# Substitutions in an antibody Fv against a BFD-like [2Fe-2S]-binding domain

The target was a BFD-like [2Fe-2S]-binding domain-containing protein from Planctomycetota.

Target sequence: MKPDDNLCLCFHVSRRKVEQFIRVEQPRRASELSQCFGAGTGCGWCRPFLQRLFDSSQPDSESLPEPERYQSDRQDYRQQQSGER

Starting Fv, numbered sequentially along each chain: VH: QVQLRESGPGLVKPSQTLSLTCTVSGDSVSSEGVFWNWIRQRPGRGLEWIGYILSSGTTYYNPSLRSRIAISLETAKNQLSLRLSSVSAADTAIYYCARMINIEIGDSSALIFDFWGQGTLVTVSS VL: DIQMTQSPSSLSASVGDRVTITCRASHNVHNDLNWYQQKPGKAPKLLIYAASNLYSGVPSRFSGSGSRTDFTLTISSLQPEDFAAYYCQQYESPPLTFGQGTRLEIK

Structure prediction before any mutation:
Amino acid sequence: MKPDDNLCLCFHVSRRKVEQFIRVEQPRRASELSQCFGAGTGCGWCRPFLQRLFDSSQPDSESLPEPERYQSDRQDYRQQQSGER
Amino acid sequence: QVQLRESGPGLVKPSQTLSLTCTVSGDSVSSEGVFWNWIRQRPGRGLEWIGYILSSGTTYYNPSLRSRIAISLETAKNQLSLRLSSVSAADTAIYYCARMINIEIGDSSALIFDFWGQGTLVTVSS
Amino acid sequence: DIQMTQSPSSLSASVGDRVTITCRASHNVHNDLNWYQQKPGKAPKLLIYAASNLYSGVPSRFSGSGSRTDFTLTISSLQPEDFAAYYCQQYESPPLTFGQGTRLEIK
């Protein structure tokens, strides 16, 4: 996942914006990343990845999936969410 | 067409709470992916972003005003509201509500304020 | 917070002039910068989004350029309806911040 790729697909929040928000605003908890343009408040798919960036000492070096795989896995996640009821 | 309209008292006394309502037509305040914003413009000053709220209830407030701000949604009336506590003359301004959305640019997107209310002047004076 | 500084604060120009307004960010905002026009007594209107993209319905005499920290709004041939205030605004990181504005007046 490159810096300009969307990490939160519900709100179109790029990896770069999440990293910039962490650097500039220095949130105290991962849940405060929702203040970065609503990241993590939609379908919930990106929450584990937001947590990894928040917990990392070097978020920009974290290995995250490529966009095509990320999108397809999210689509599977959303289908499982509606089916698990 | 999407329209936003601010309403509320034009005059507020110092130390009281400023309360404004924005009525939305042509869109729902519950729309996914939409940010509902308050922005103000003090006399002789530029535009100042106050905060936004999402349909989920998630808010983010300008740190300079955070301790005094509450933004909420009233979905039944298709409205958003602003409360600003402990006002002073420094809070005299034109207050705008604005819709913010993502628009796509190739593989990327931009956040824009595409619809604004006409603004309402609030004067803080004894 | 990301501070946005516009230059000049005001300028006078004649119809037909080429006008340039600049905006500088305190941090790298990449291309995440918009330009708005505001006429007296009216709400702002979007002109340019993402540094250089012309918004629908905006005349082609308006253009935007720049990246990272230095941005420019250009009006290639000033028209009477262009006398207004102009604001840059970043959306790289919250809180959202505007430049202090540039007032463009008729000479």
């Amino acid at each position: 996942m490159k810096p300009d790729d969307n990490l939160c697909l519900c709100f179109h929040v790029s990896r770069r914006k999440v990293e910039q928000f962490i650097r500039v605003e220095q949130p105290r908890r991962a849940s405060e990343l929702s203040q970065c343009f609503g990241a993590g408040t939609g379908c919930g798919w990106c929450r584990p990845f937001l947590q990894r960036l928040f917990d990392s000492s070097q978020p920009d070096s974290e290995s995250l999936p490529e966009p095509e795989r990320y999108q397809s896995d999210r689509q599977d996640y959303r289908q499982q969410q509606s089916g698990e009821r | 067409q999407v329209q936003l309209r601010e309403s509320g008292p034009g005059l507020v006394k110092p130390s009281q709470t400023l309360s404004l309502t924005c009525t939305v037509s042509g869109d729902s305040v519950s729309s996914e992916g939409v940010f509902w914003n308050w922005i103000r413009q003090r006399p002789g000053r530029g535009l100042e972003w106050i905060g936004y709220i999402l349909s989920s209830g998630t808010t983010y407030y300008n740190p300079s005003l955070r301790s005094r701000i509450a933004i909420s949604l009233e979905t039944a009336k298709n409205q958003l509201s602003l409360r600003l506590s402990s006002v002073s003359a420094a809070d005299t301004a034109i207050y705008y509500c604005a819709r913010m959305i993502n628009i796509e640019i190739g593989d990327s997107s931009a956040l824009i304020f595409d619809f604004w209310g006409q603004g309402t002047l609030v004067t803080v004076s004894s | 917070d990301i501070q946005m500084t516009q230059s000049p604060s005001s300028l006078s120009a004649s119809v037909g002039d080429r006008v340039t307004i600049t905006c500088r960010a305190s941090h790298n905002v990449h291309n995440d910068l918009n330009w708005y026009q505001q006429k007296p007594g009216k709400a702002p209107k979007l002109l340019i989004y993402a540094a250089s993209n012309l918004y629908s319905g905006v005349p082609s005499r308006f253009s935007g350029s720049g990246s990272r920290t230095d941005f420019t709004l250009t009006i290639s041939s000033l028209q009477p309806e262009d006398f207004a205030a102009y604001y840059c605004q970043q959306y790289e990181s919250p809180p959202l911040t505007f430049g202090q504005g540039t007032r463009l007046e008729i000479k």

All structures and binding outcomes were computed predictions, not measurements.

## Step 1: light P94->A

Light P94->A left the ranking about the same, and the starting design remained the current lead. This CDR-L3 proline lay against target F21, C36 and F37. Alanine reached only F37, suggesting that the other contacts were dispensable.

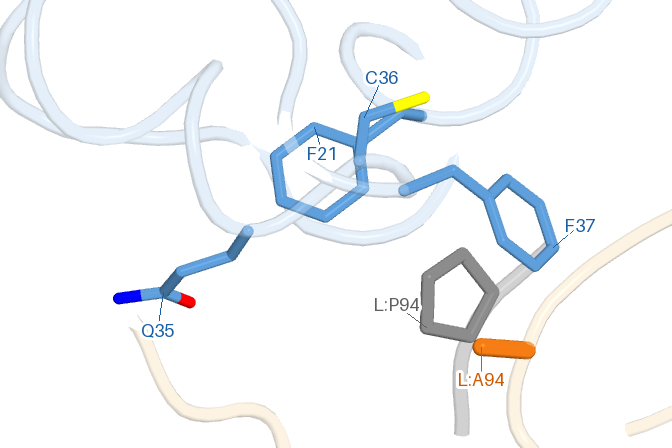
Light P94->A near target F21, C36 and F37, with the old side chain gray, the new one orange and target residues blue. Dashes in these pictures mark polar contacts in a single prediction; the text follows the consensus of the predictions, so the two can differ.

## Step 2: light E92->V

Light E92->V was predicted to weaken binding and was dropped. The CDR-L3 glutamate formed a salt bridge with target R16 and rested against Q20. Valine cannot pair with a charge, a plausible cause, although the variant could not be placed reliably on the target.

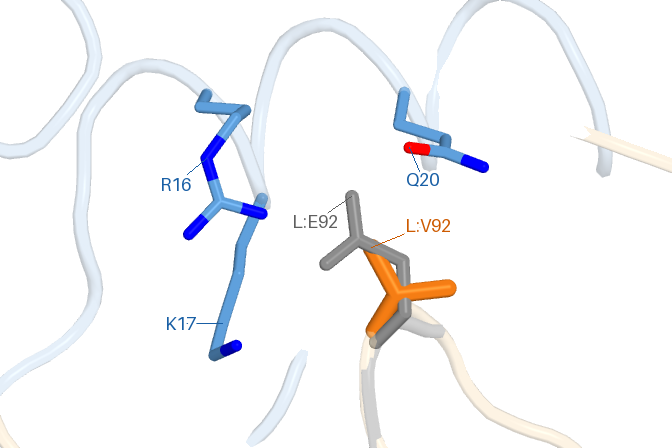
Light E92->V with target R16, K17 and Q20.

## Step 3: light Y91->T and E92->N

Together, light Y91->T and E92->N ranked lower and were discarded. Y91, in CDR-L3, had leaned on target K17 and hydrogen-bonded to it through its own backbone, whereas threonine only grazed K17 and F37. Asparagine hydrogen-bonded to target Q20 but gave up the R16 salt bridge, and light D32 lost its bridge to K17. Weaker charge pairing may explain the decline, though neither substitution was isolated.

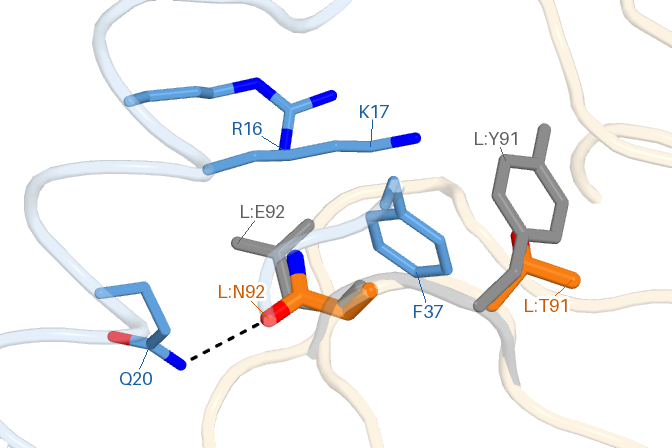
Light Y91->T and E92->N with target R16, K17, Q20 and F37.

## Step 4: heavy S56->K

Heavy S56->K made no appreciable difference to the ranking and was not kept. The CDR-H2 serine skimmed target T41, and the longer lysine merely brushed T41 and G42, finding no partner for its charge.

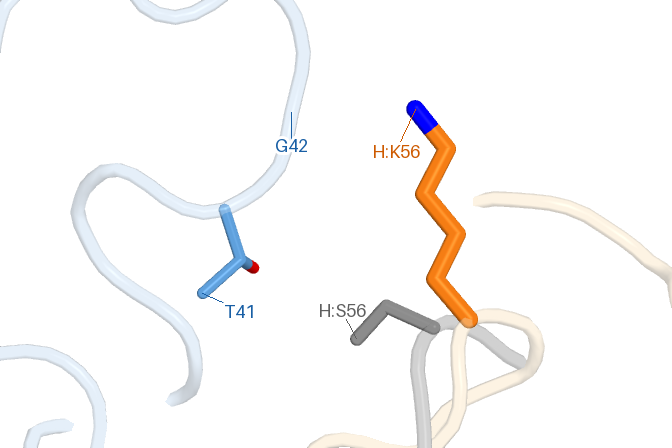
Heavy S56->K beside target T41 and G42.

## Step 5: heavy Y60->I and light H30->V

With heavy Y60->I and light H30->V, the Fv was expected to be a weaker binder, so the current lead stood. Isoleucine preserved the CDR-H2 contact with target Q35. Valine, in CDR-L1, stayed against target R16 without histidine's hydrogen bond, while heavy S56 gained one to target T41. These shifts did not clearly identify a cause.

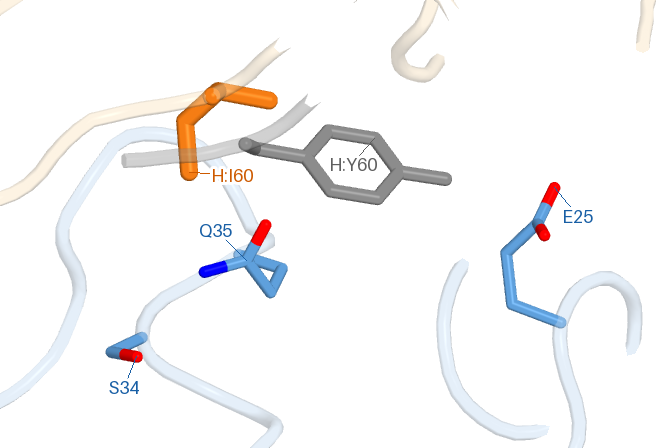
Heavy Y60->I with target E25, S34 and Q35.

## Step 6: heavy F35->I and light H30->E

Heavy F35->I with light H30->E ranked level with the current lead and was set aside. F35, in CDR-H1, touched target F11 and F37, but isoleucine retained only F37. Glutamate lay against target R16 with neither a hydrogen bond nor a salt bridge. New contacts from heavy L54 to target G38 and heavy M100 to F37 may have compensated. Histidine's hydrogen bond thus appeared nonessential.

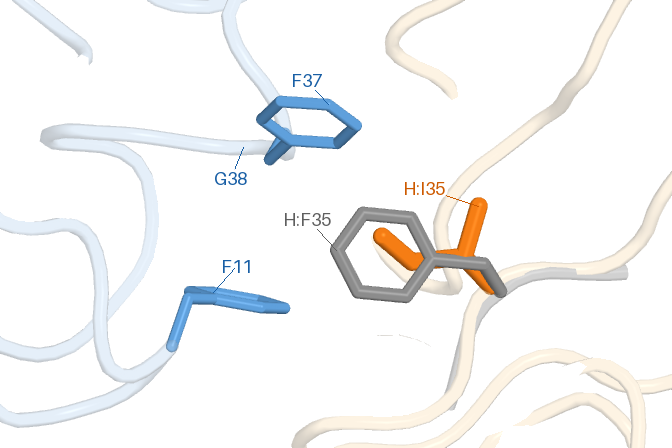
Heavy F35->I with target F11, F37 and G38.

## Step 7: heavy Y52->L and light H30->W

The pairing of heavy Y52->L and light H30->W ranked lower and was abandoned. Y52, in CDR-H2, had hydrogen-bonded to the backbone of target Q35 and F37 and nestled against F37. Leucine lacks its hydroxyl, and tryptophan added bulk where histidine had met target R16. The modelled complex was too uncertain to show what either did.

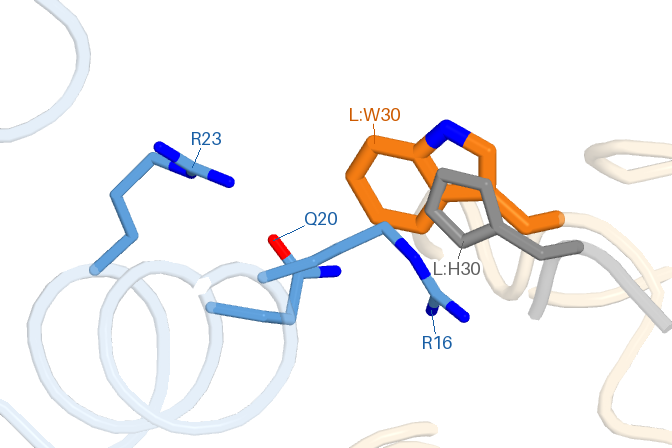
Light H30->W with target R16, Q20 and R23.

## Step 8: heavy G33->Y and N102->H

Heavy G33->Y and N102->H were predicted to strengthen binding, and both entered the current lead. Glycine in CDR-H1 had scarcely reached target F11, while tyrosine covered C10 and F11. In CDR-H3, histidine preserved asparagine's hydrogen bond to the target F11 backbone and its contact with H12. Heavy Y60 also gained a hydrogen bond to target E25. Burying more of the hydrophobic loop plausibly helped, but the substitutions were not tested separately.

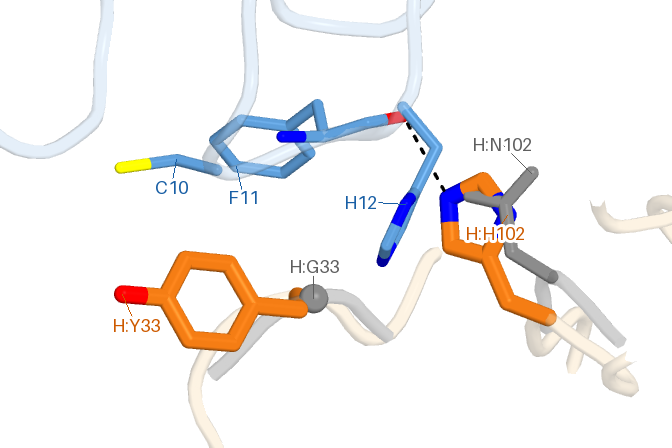
Heavy G33->Y and N102->H with target C10, F11 and H12.

## Step 9: light S93->R

Light S93->R ranked higher and was carried forward. The CDR-L3 serine had only grazed target Q20 and F37. Arginine hydrogen-bonded to Q20 and lay along Q20 and V24, so its length and polar tip apparently suited this helix. Light E92 also acquired a hydrogen bond to Q20, and light D1 was no longer close to the like-charged target E25.

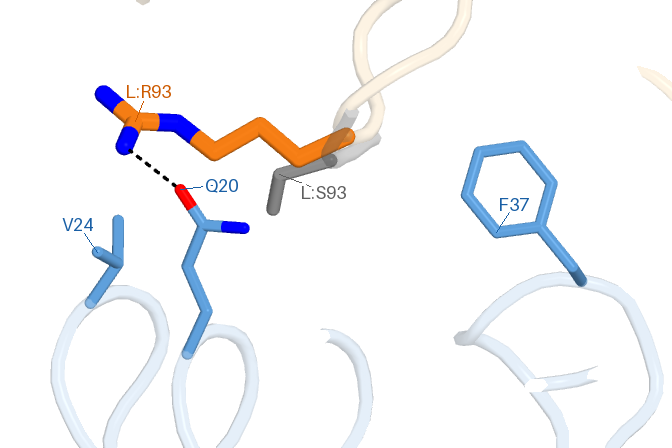
Light S93->R with target Q20, V24 and F37.

## Step 10: heavy Y52->S and S109->L

Combining heavy Y52->S with S109->L was predicted to weaken binding sharply, and neither was kept. Serine held no lasting contact, apparently too short for its hydroxyl to reach the target Q35 and F37 backbone. Leucine in CDR-H3 touched target H12 just as S109 had. Neighboring contacts shifted, with heavy Y33 losing target F11. The missing tyrosine was the likelier cause.

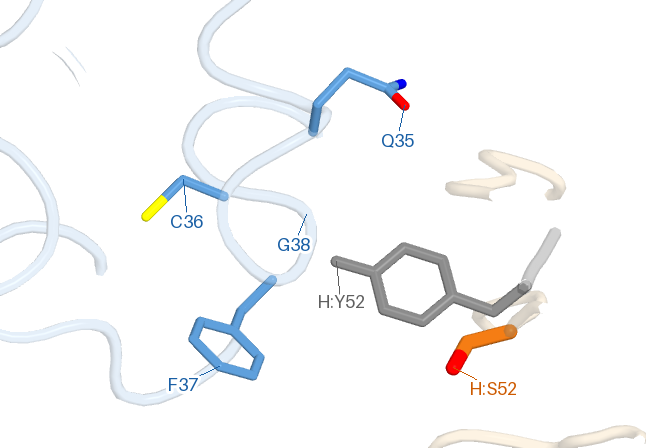
Heavy Y52->S with target Q35, C36, F37 and G38.

## Step 11: light Y91->H

After light Y91->H the ranking was essentially unchanged, and tyrosine stayed. Both residues hydrogen-bonded to target K17 through their own backbone, which may explain why another ring served equally well.

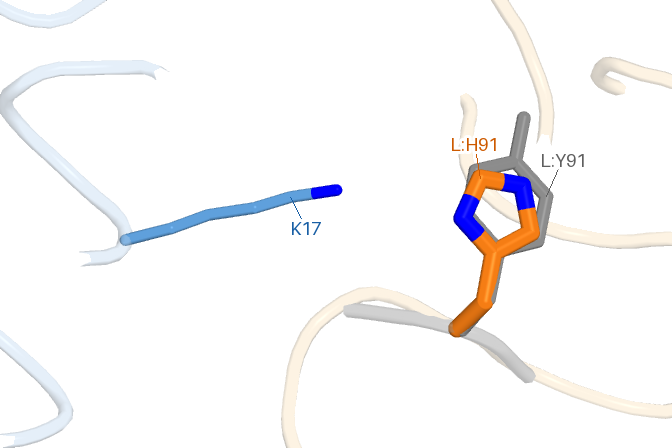
Light Y91->H beside target K17.

## Step 12: light D32->S

Light D32->S gave what was expected to be a weaker binder and was rejected. The CDR-L1 aspartate formed salt bridges with target R16 and K17, which neutral serine hardly reached. Light R93 also ended up near the like-charged target R23. This basic patch seemed to need an acidic partner.

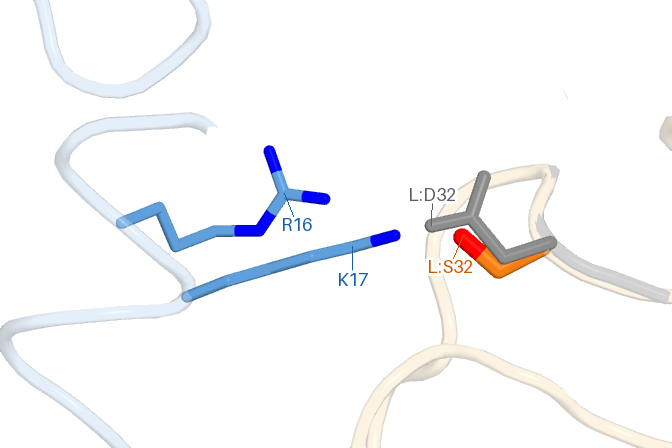
Light D32->S with target R16 and K17.

## Step 13: heavy Y52->L and S56->Y

Heavy Y52->L plus S56->Y ranked far lower, leaving the current lead in place. The new tyrosine settled against target F11 and T41, but leucine replaced none of Y52's contacts. Target F21 and E25 also lost contacts with light P94 and heavy Y60, respectively. Added surface at heavy 56 apparently could not offset the lost hydrogen bonds.

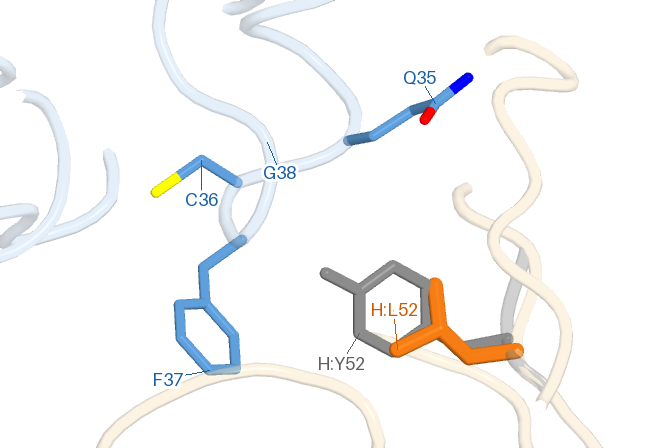
Heavy Y52->L with target Q35, C36, F37 and G38.

## Step 14: heavy Y33->F

Predicted binding held steady with heavy Y33->F, which was not adopted. Phenylalanine covered target C10 and F11 as tyrosine did, suggesting that the hydroxyl contributed little.

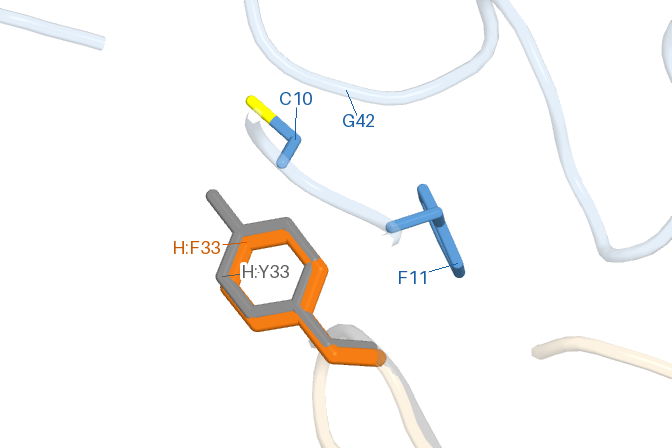
Heavy Y33->F with target C10, F11 and G42.

## Step 15: heavy Y52->A

Heavy Y52->A was expected to be a much weaker binder and was dropped. Alanine lost the hydrogen bonds to target Q35 and F37 and the contact with F37. Heavy T59 and Y60 found new hydrogen bonds nearby, while Y60 let go of target F21 and E25. This lone substitution showed that removing Y52 sufficed for a large predicted loss, consistent with the serine and leucine variants.

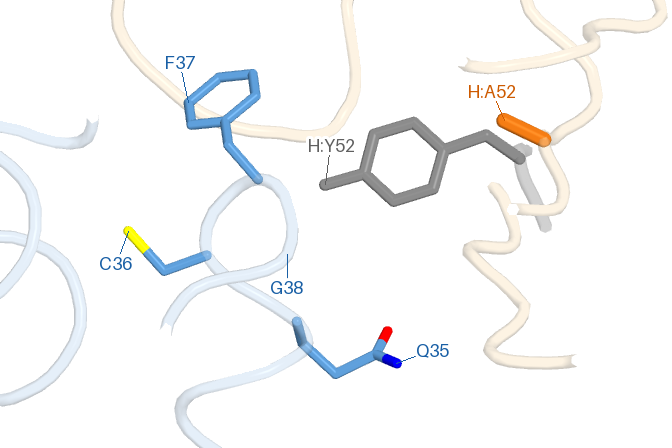
Heavy Y52->A with target Q35, C36, F37 and G38.

## Step 16: heavy Y60->F

Heavy Y60->F ranked alongside the current lead without replacing it. Phenylalanine retained contact with target F21, E25 and Q35 but could not hydrogen-bond to E25, so that bond appeared expendable.

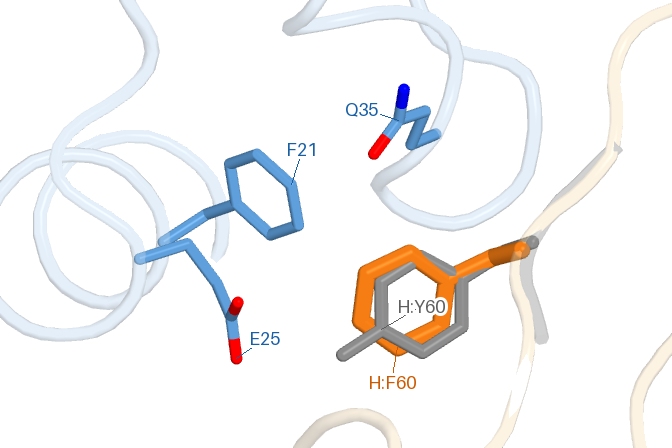
Heavy Y60->F with target F21, E25 and Q35.

## Step 17: light P95->Y

Light P95->Y ranked higher and became the current lead. Neither residue at this CDR-L3 position consistently touched the target. Light P94 gained contact with target C36, while heavy Y52 stopped resting against F37 and heavy Y60 left F21. The contacts did not explain the gain, though replacing proline may have reshaped the loop.

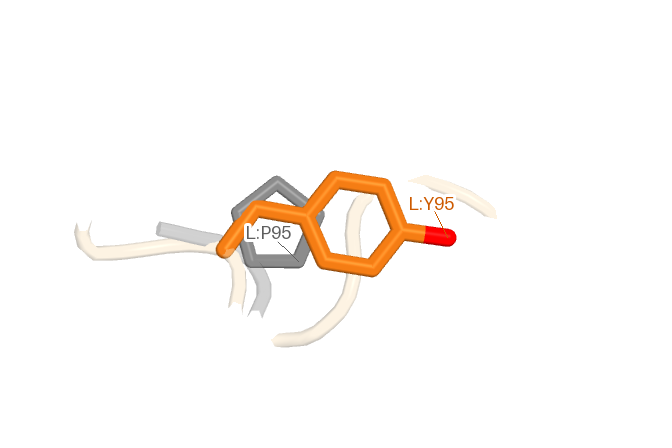
Light P95->Y, with no target residue near enough to be drawn.

## The final design

The best design carried heavy G33->Y and N102->H with light S93->R and P95->Y. It ranked far higher than the start, and its interface was predicted with confidence.

Final sequences: VH: QVQLRESGPGLVKPSQTLSLTCTVSGDSVSSEYVFWNWIRQRPGRGLEWIGYILSSGTTYYNPSLRSRIAISLETAKNQLSLRLSSVSAADTAIYYCARMIHIEIGDSSALIFDFWGQGTLVTVSS VL: DIQMTQSPSSLSASVGDRVTITCRASHNVHNDLNWYQQKPGKAPKLLIYAASNLYSGVPSRFSGSGSRTDFTLTISSLQPEDFAAYYCQQYERPYLTFGQGTRLEIK

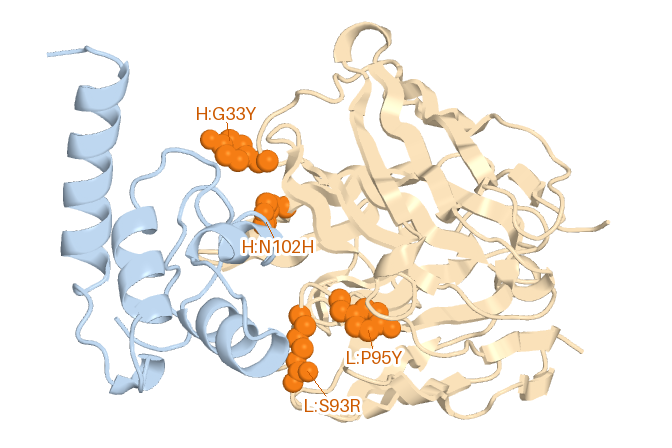
The final complex, with the target pale blue, the Fv pale orange and side chains that differ from the start as orange spheres.

## What the predictions favored for this target

Above all, the predictions favored tyrosine at heavy 52, hydrogen-bonded to the backbone of target Q35 and F37. They also favored acids at light 32 and 92 facing target R16 and K17, and a long polar side chain, arginine, at light 93 against target Q20.

An aromatic ring at heavy 33 suited target C10 and F11, alongside histidine at heavy 102 near H12. Hydrophobic heavy F35 and L111 and light P94 and L96 surrounded target F37. Heavy 60 accepted phenylalanine and light 91 histidine, while tyrosine at light 95 seemed to help indirectly.

The changes to avoid were small or aliphatic residues at heavy 52 and neutral replacements for either light-chain acid, since every design carrying one ranked lower.